User: The target is a STAS domain-containing protein from Chelatococcus.

Target sequence: MTGLSLTETTPDATILDVDLSGVEMTRLSALYLAINTAKDVLAVHCATSSGAVEDLLGFEVERLSFMLAAVQEEATHRLPNDLTERRARADIIARWGLECGQWRWVADGVKAANAA

Starting minibinder: MSRFEEAEVQFRILIKLLMLKEPLSDPMRELVAEYAEKYEELKENSPDDDDKFDKIISDFKDKVAEVLASQ

The two are predicted to dock like this:
């Protein structure tokens, strides 16, 4: 049983109360990086903690992981409209491949980001 | 943890560090794509060859250093 959700009032709702469908692709990419960075920092501290501190940090790492999945899913759901959006989406795909250990996604995303 | 799993962790961490705040430079993008494919190919063809996994990581680190030094 996971601990507290992001909000106590919406346990079976979406992981995020924020509507990502209106967020521009480059902002989704920036958001992904910010959340991923925060998650990685907390994960390092979680790994060196114990007891209640470890439990709290582990809860936050899990919550941020759900947020990453939601951002990645939104970015993948859309068709990019121009080169800037294609590069931003490819960057999210590459980073998500790193999280999932899917090295073909990493290579594909990085190559797509290089495309002119 | 197996040797290729240890290599995968190292590989992931290094690439994450390279991608931290800014998009990869074009030479670095080519290098990362090349080694992601090499790593996947090695997993498929020689999953038990610990020496090859050690070598691929060592080679990647050397190449990363070369790209960074070229500014």
């Amino acid at each position: 049983m996971t601990g507290l959700s992001l909000t106590e009032t919406t346990p079976d709702a979406t992981i995020l109360d924020v509507d990502l469908s209106g967020v521009e692709m480059t902002r989704l990419s920036a958001l992904y990086l910010a959340i991923n960075t925060a998650k990685d920092v907390l994960a390092v501290h979680c790994a060196t903690s114990s007891g209640a501190v470890e439990d709290l940090l582990g809860f936050e790492v899990e919550r941020l992981s759900f947020m990453l999945a939601a951002v990645q899913e939104e970015a993948t759901h859309r068709l990019p409209n121009d080169l800037t959006e294609r590069r931003a989406r490819a960057d999210i795909i590459a980073r998500w491949g790193l999280e999932c250990g899917q090295w073909r996604w990493v290579a594909d995303g990085v190559k797509a980001a290089n495309a002119a | 943890m197996s040797r290729f799993e240890e290599a995968e962790v190292q590989f992931r961490i290094l690439i994450k560090l390279l991608m931290l705040k800014e998009p990869l430079s074009d030479p670095m993008r080519e290098l990362v794509a090349e080694y992601a494919e090499k790593y996947e190919e090695l997993k498929e063809n020689s999953p038990d060859d610990d020496d090859k996994f050690d070598k691929i990581i060592s080679d990647f680190k050397d190449k990363v250093a070369e790209v960074l030094a070229s500014q």

The structures and binding effects discussed here, however believable, are all computed and have not been measured.

What does L20V do to the binder?

Advisor: L20, on the first helix, only grazes the target's L33 and T37. With valine, predicted binding is weaker. V20 still brushes target L33, and the binder's A33 picks up target V110. These small shifts don't explain the loss, and the starting design remains the incumbent.

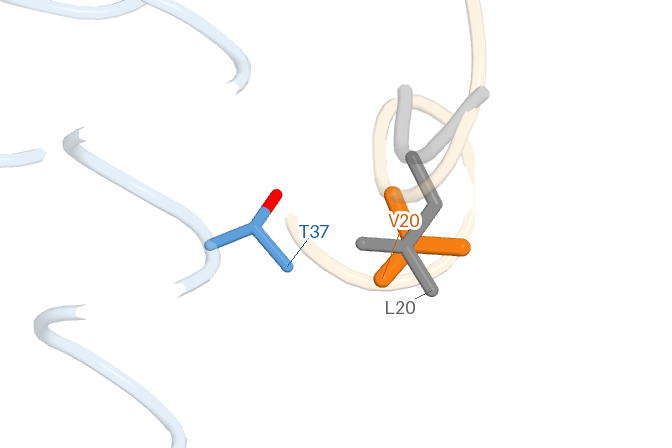
L20V near target T37, with the old side chain in gray, the new one in orange and target residues in blue. Dashes in these pictures mark polar contacts in a single prediction; a bond that most other predictions lack is treated as absent in the text.

User: What about A33F?

Advisor: A33, on the second helix, rests against the target's K111. The mutation is predicted to diminish binding greatly, and the model cannot place the mutant reliably. The ring may be hard to accommodate against the target helix, at least with the binder's present neighboring residues.

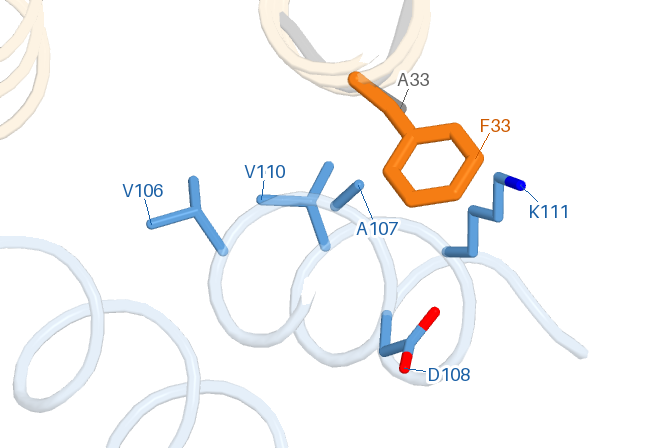
A33F, laid onto the earlier pose, with target V106, A107, D108, V110 and K111.

User: And a conservative mutation like I15L?

Advisor: I15, on the first helix, packs against the target's L98 and W103. Predicted affinity is lower. L15 keeps both partners, but contacts shift elsewhere: the binder's K16, E22 and P23 gain target L98, R95 and D91, respectively, while its R29 stops packing on target N114. Leucine's different branching may seat the binder a little differently.

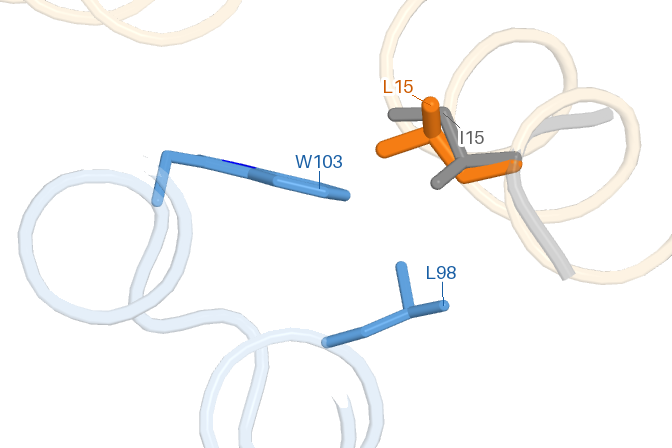
I15L beside target L98 and W103.

User: Suppose M19E and A33W go in together.

Advisor: M19 lies against the target's R95 and hydrogen-bonds to it through its own backbone, while A33 touches target K111. By the model, this mutant is far less likely to bind, and no dependable pose emerges. Tryptophan could crowd the site, as phenylalanine may have, but losing methionine's packing could also matter.

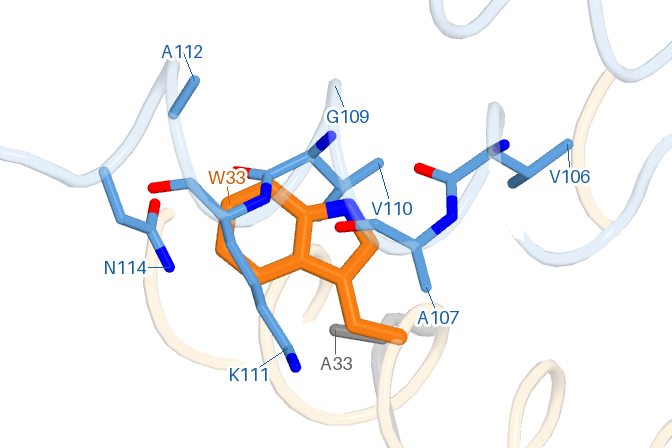
A33W, laid onto the earlier pose, with nearby target residues including A107, V110 and K111.

User: How do R12K, Y39M and E40Q fare?

Advisor: R12 hydrogen-bonds to the backbone of target L98, Y39 packs against target W103, and E40 against target R104. Predicted binding is stronger, so this mutant becomes the incumbent. K12 forms a salt bridge with target E99, M39 retains the W103 contact, and Q40 adds hydrogen bonds to the backbone of target W103 and R104. The binder's K43 also reaches the backbone of target G101. Better polar pairing is a likely cause, though no one mutation can be credited.

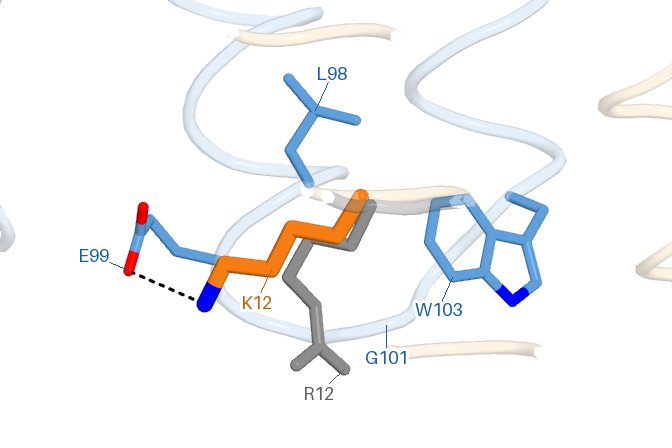
R12K with target L98, E99, G101 and W103.

User: What happens when L24I and Q40A are added?

Advisor: L24, in the loop, just brushes target V110, and Q40 makes those backbone hydrogen bonds. The pair is predicted to destabilize the complex. I24 grazes target D91, and A40 packs against target W103 and R104 but has no amide to bond with, a plausible cost. The binder's R29 also trades its hydrogen bond to target N114 for contacts with target R87 and D91.

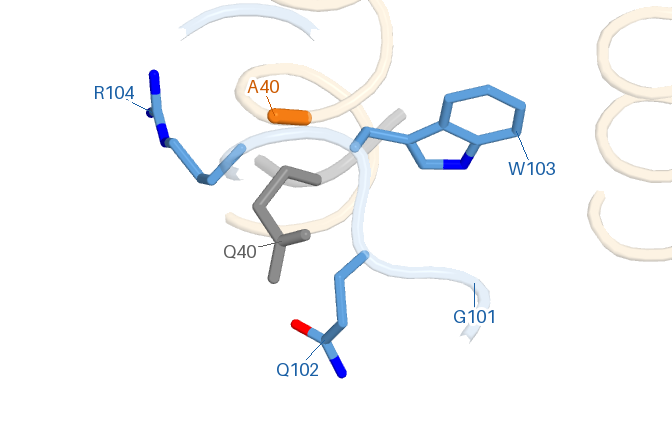
Q40A with target G101, Q102, W103 and R104.

User: What of I15L, K16R and A33L?

Advisor: In the incumbent, I15 touches target L98, K16 forms salt bridges with target D40 and E99, and A33 meets target A107 and K111. Predicted affinity is much lower, and the docking is uncertain. I15L is unfavorable alone and may contribute, but the effects of the other two can't be separated.

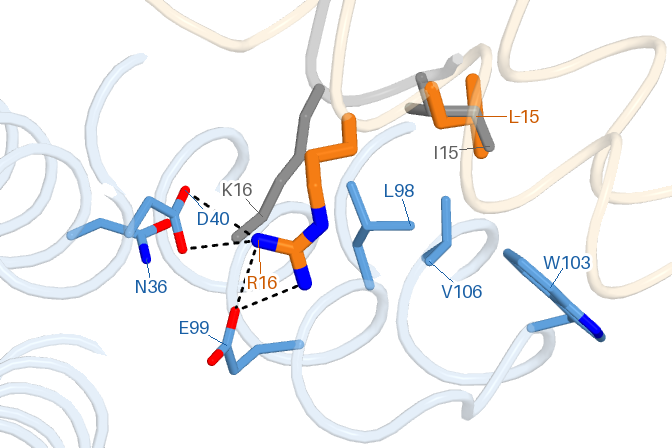
K16R and I15L with target N36, D40, L98, E99, W103 and V106.

User: How about K16Q with P23Y?

Advisor: K16 pairs with the target's D40 and E99, whereas the loop residue P23 has no lasting target contact. Predicted binding is weaker. Q16 only skims target L98, and Y23 finds no steady partner. The binder also loses hydrogen bonds to target R95 and N114. Removing a positive charge from beside two acids is the likeliest cause, although tyrosine could alter the loop.

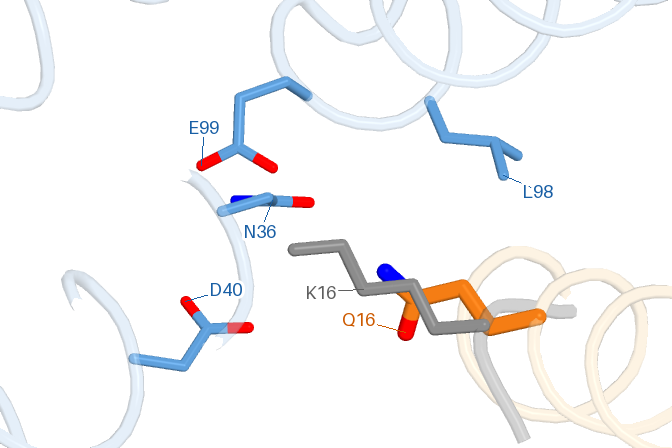
K16Q with target N36, D40, L98 and E99.

User: And E37Q with M39S?

Advisor: E37 packs against target A107 and forms a salt bridge with target K111, while M39 lies against target W103. These mutations are predicted to diminish binding sharply. Q37 retains only a hydrogen bond to K111. S39 still touches W103, but offers little nonpolar surface. Either the lost charge pair or the thinner cover on the ring could be responsible.

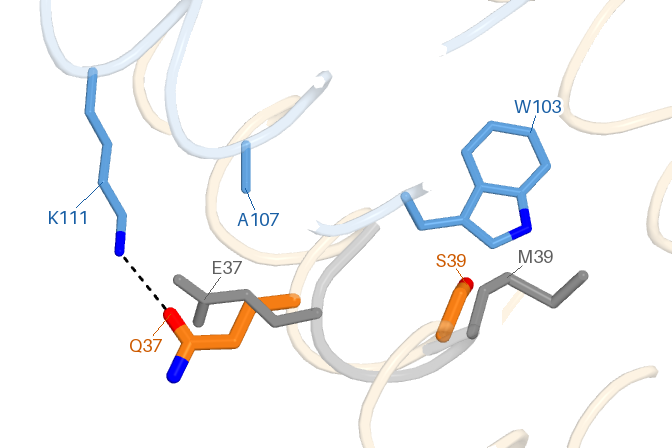
E37Q and M39S with target W103, A107 and K111.

User: What do K12H, M39W and K43T do?

Advisor: K12 pairs with target E99, M39 touches target W103, and K43 bonds to the backbone of target G101. The mutant is less likely to bind, by the model. H12 bonds to the backbone of target L98 and packs against L98 and W103, W39 stays on W103, and T43 has no steady contact. Extra packing apparently fails to make up for the lost salt bridge and hydrogen bonds.

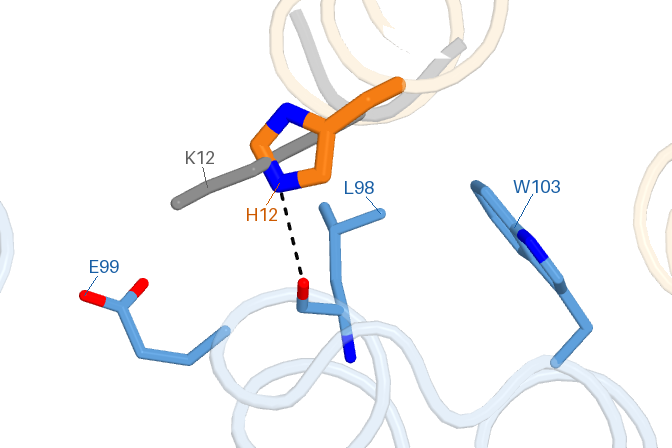
K12H with target L98, E99 and W103.

User: What about F11L with A33I?

Advisor: F11 sits against target W103, and A33 against target A107 and K111. Together they are predicted to boost binding, giving a new incumbent. L11 keeps the W103 contact, and I33 packs against target V110 and K111. Isoleucine may suit the nonpolar surface formed by the valine and the lysine's carbon chain, though L11 could share the credit.

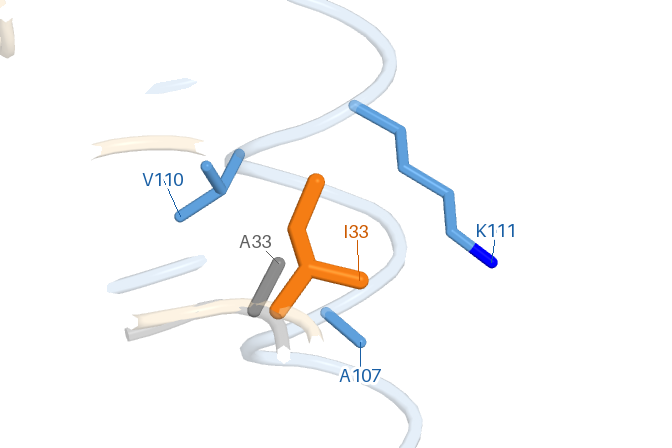
A33I with target A107, V110 and K111.

User: How does a mutant with K16Y, R29S and A36V compare?

Advisor: K16 bridges to target D40 and E99, R29 lies along target V110 and hydrogen-bonds to N114, and A36 nestles among target W103, V106 and A107. Predicted binding is far weaker. Y16 loses both salt bridges, S29 keeps only the hydrogen bond, and V36 loses V106. The binder's E37 and Q40 shed contacts too, suggesting that valine may nudge the second helix away.

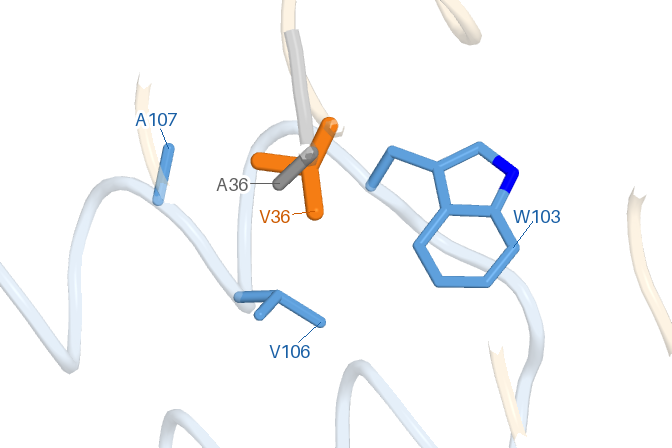
A36V with target W103, V106 and A107.

User: And E8K with A36S?

Advisor: E8 both packs against and hydrogen-bonds to target W103, and A36 occupies the spot beside that ring. The mutations are predicted to destabilize the complex severely. K8 hardly reaches W103, while S36 keeps target V106 and A107 but loses W103. Lysine cannot accept a hydrogen bond as glutamate does, and a hydroxyl may sit poorly in a nonpolar niche, so both are suspects.

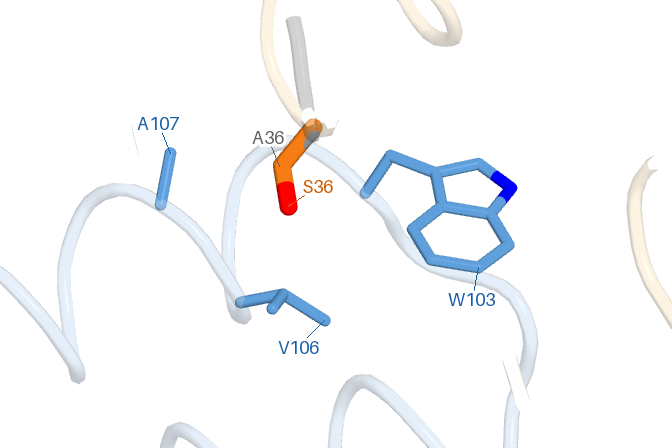
A36S with target W103, V106 and A107.

User: What comes of K16M and I33V?

Advisor: K16 has its salt bridges to target D40 and E99, and I33 covers target V110 and K111. Predicted affinity is lower. M16 merely brushes target D40 and L98, whereas V33 keeps both partners and adds target A107, which the binder's E37 loses. Methionine resembles lysine in length, so the missing charge is the likelier explanation.

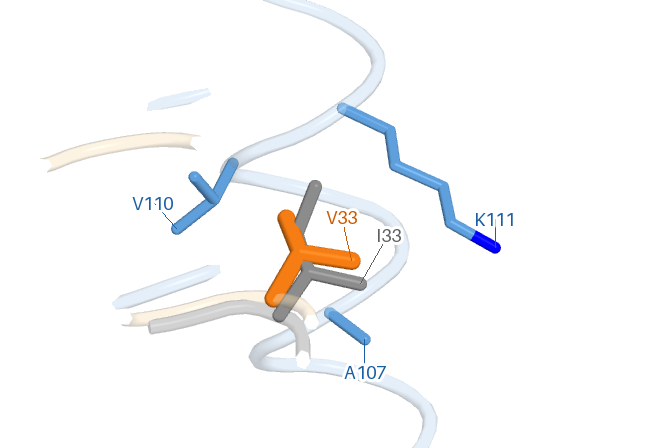
I33V with target A107, V110 and K111.

User: What does A36R do alone?

Advisor: A36 fits against the target's W103, V106 and A107. With arginine there, the binder is much less likely to bind, by the model, which finds no convincing arrangement. A long, charged side chain probably cannot fit this space. The valine and serine mutants are also consistent with a small, nonpolar site, though they carry other mutations.

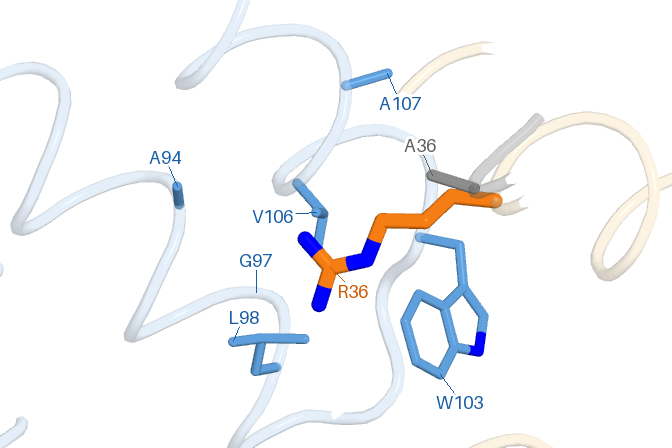
A36R, laid onto the earlier pose, with target A94, G97, L98, W103, V106 and A107.

User: How about V32F, E37D and Q40R?

Advisor: V32 lightly touches target V110, E37 meets target A107 and K111, and Q40 packs on target W103 and bonds to its backbone. Predicted binding is much weaker, with no trustworthy pose. Phenylalanine adds bulk, aspartate shortens the reach toward K111, and arginine puts positive charge near target R104. Any of these might be the cause.

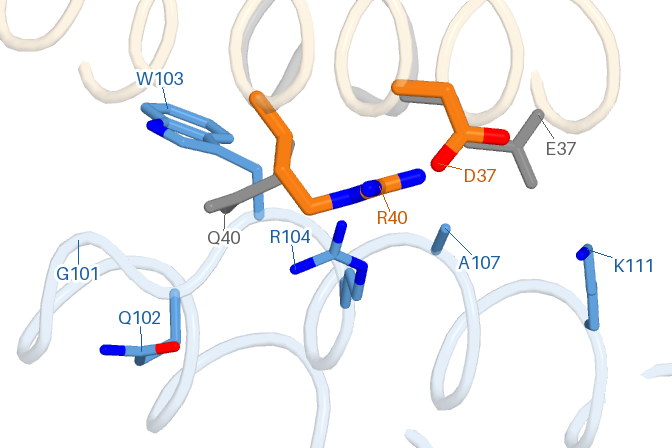
Q40R and E37D, laid onto the earlier pose, with target residues including W103, R104, A107 and K111.

User: And E44S?

Advisor: In the incumbent, E44 makes only glancing contact with target R104. Predicted affinity is essentially unchanged, and the incumbent stays. S44 has no steady partner, which suggests this position contributes little.

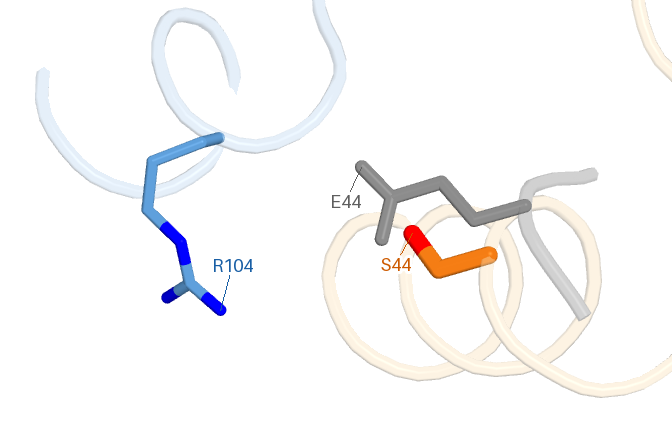
E44S near target R104.

User: What about L11F, R29N and I33F?

Advisor: L11 touches target W103, R29 meets target V110 and N114, and I33 meets target V110 and K111. The combination is predicted to diminish binding. F11 stays on W103, and N29 keeps both partners while adding a bond to the V110 backbone. F33 packs against target A107, V110 and K111, so a ring can be accommodated here in this setting. However, the binder's E37 loses both A107 and its K111 salt bridge, perhaps displaced by that ring.

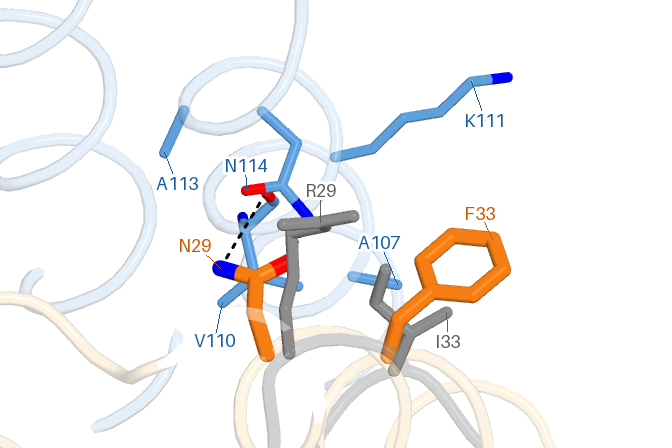
R29N and I33F with target A107, V110, K111, A113 and N114.

User: What does L20D do?

Advisor: L20 has no persistent target contact in the incumbent. The mutation is predicted to stabilize the complex, and the mutant takes over as incumbent. D20 forms a salt bridge with target R95, and the binder's K16 gains packing on target L98. The gain probably comes from a charge pair that neither leucine nor valine can make.

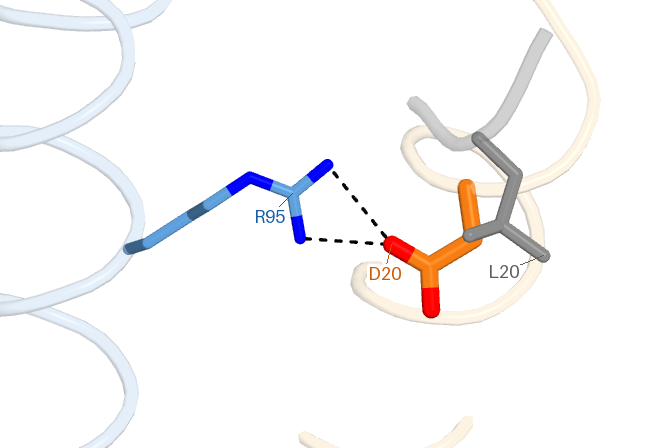
L20D beside target R95.

User: Which design is best overall?

Advisor: The one carrying F11L, R12K, L20D, A33I, Y39M and E40Q. Its predicted binding is far stronger than the starting design's, and its interface is modelled with confidence.

Final sequence: MSRFEEAEVQLKILIKLLMDKEPLSDPMRELVIEYAEKMQELKENSPDDDDKFDKIISDFKDKVAEVLASQ

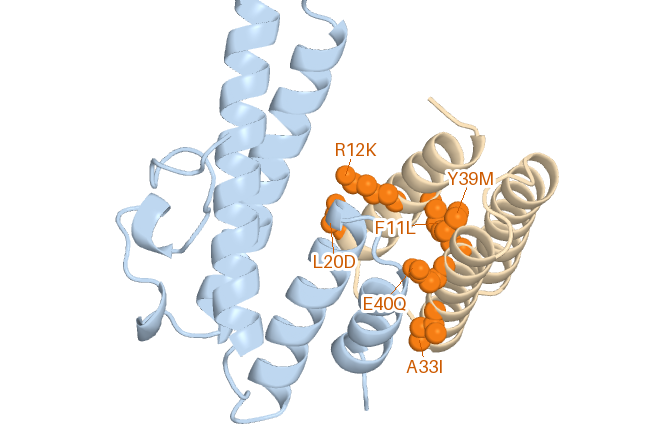
The final complex, with the target in pale blue, the binder in pale orange and side chains that differ from the start as orange spheres.

User: What does this target want from a binder?

Advisor: The predictions favor nonpolar packing around the target's W103, bordered by matched charges. The binder's L11, M39 and A36 meet that ring, and E8 hydrogen-bonds to it. Binder position 36 seems to need a small, nonpolar side chain. I15 is preferred to leucine against target L98, and the medium-sized I33 suits target V110 and K111, where the binder's R29 also packs on V110.

Around that core, the predictions favor lysines at binder positions 12 and 16 for target E99 and D40, aspartate at 20 for target R95, and glutamate at 37 for target K111. The binder's Q40 and K43 bond to the target backbone at W103 and G101. Binder position 44 appears tolerant, although E44 pairs with target R104 in the final model.

Many of these preferences rest on combined mutations, and single mutations support those at 15, 20 and 36 most directly. The predictions argue against removing the charge at binder positions 16 or 37, placing an aromatic ring at 33, or putting anything large or polar at 36.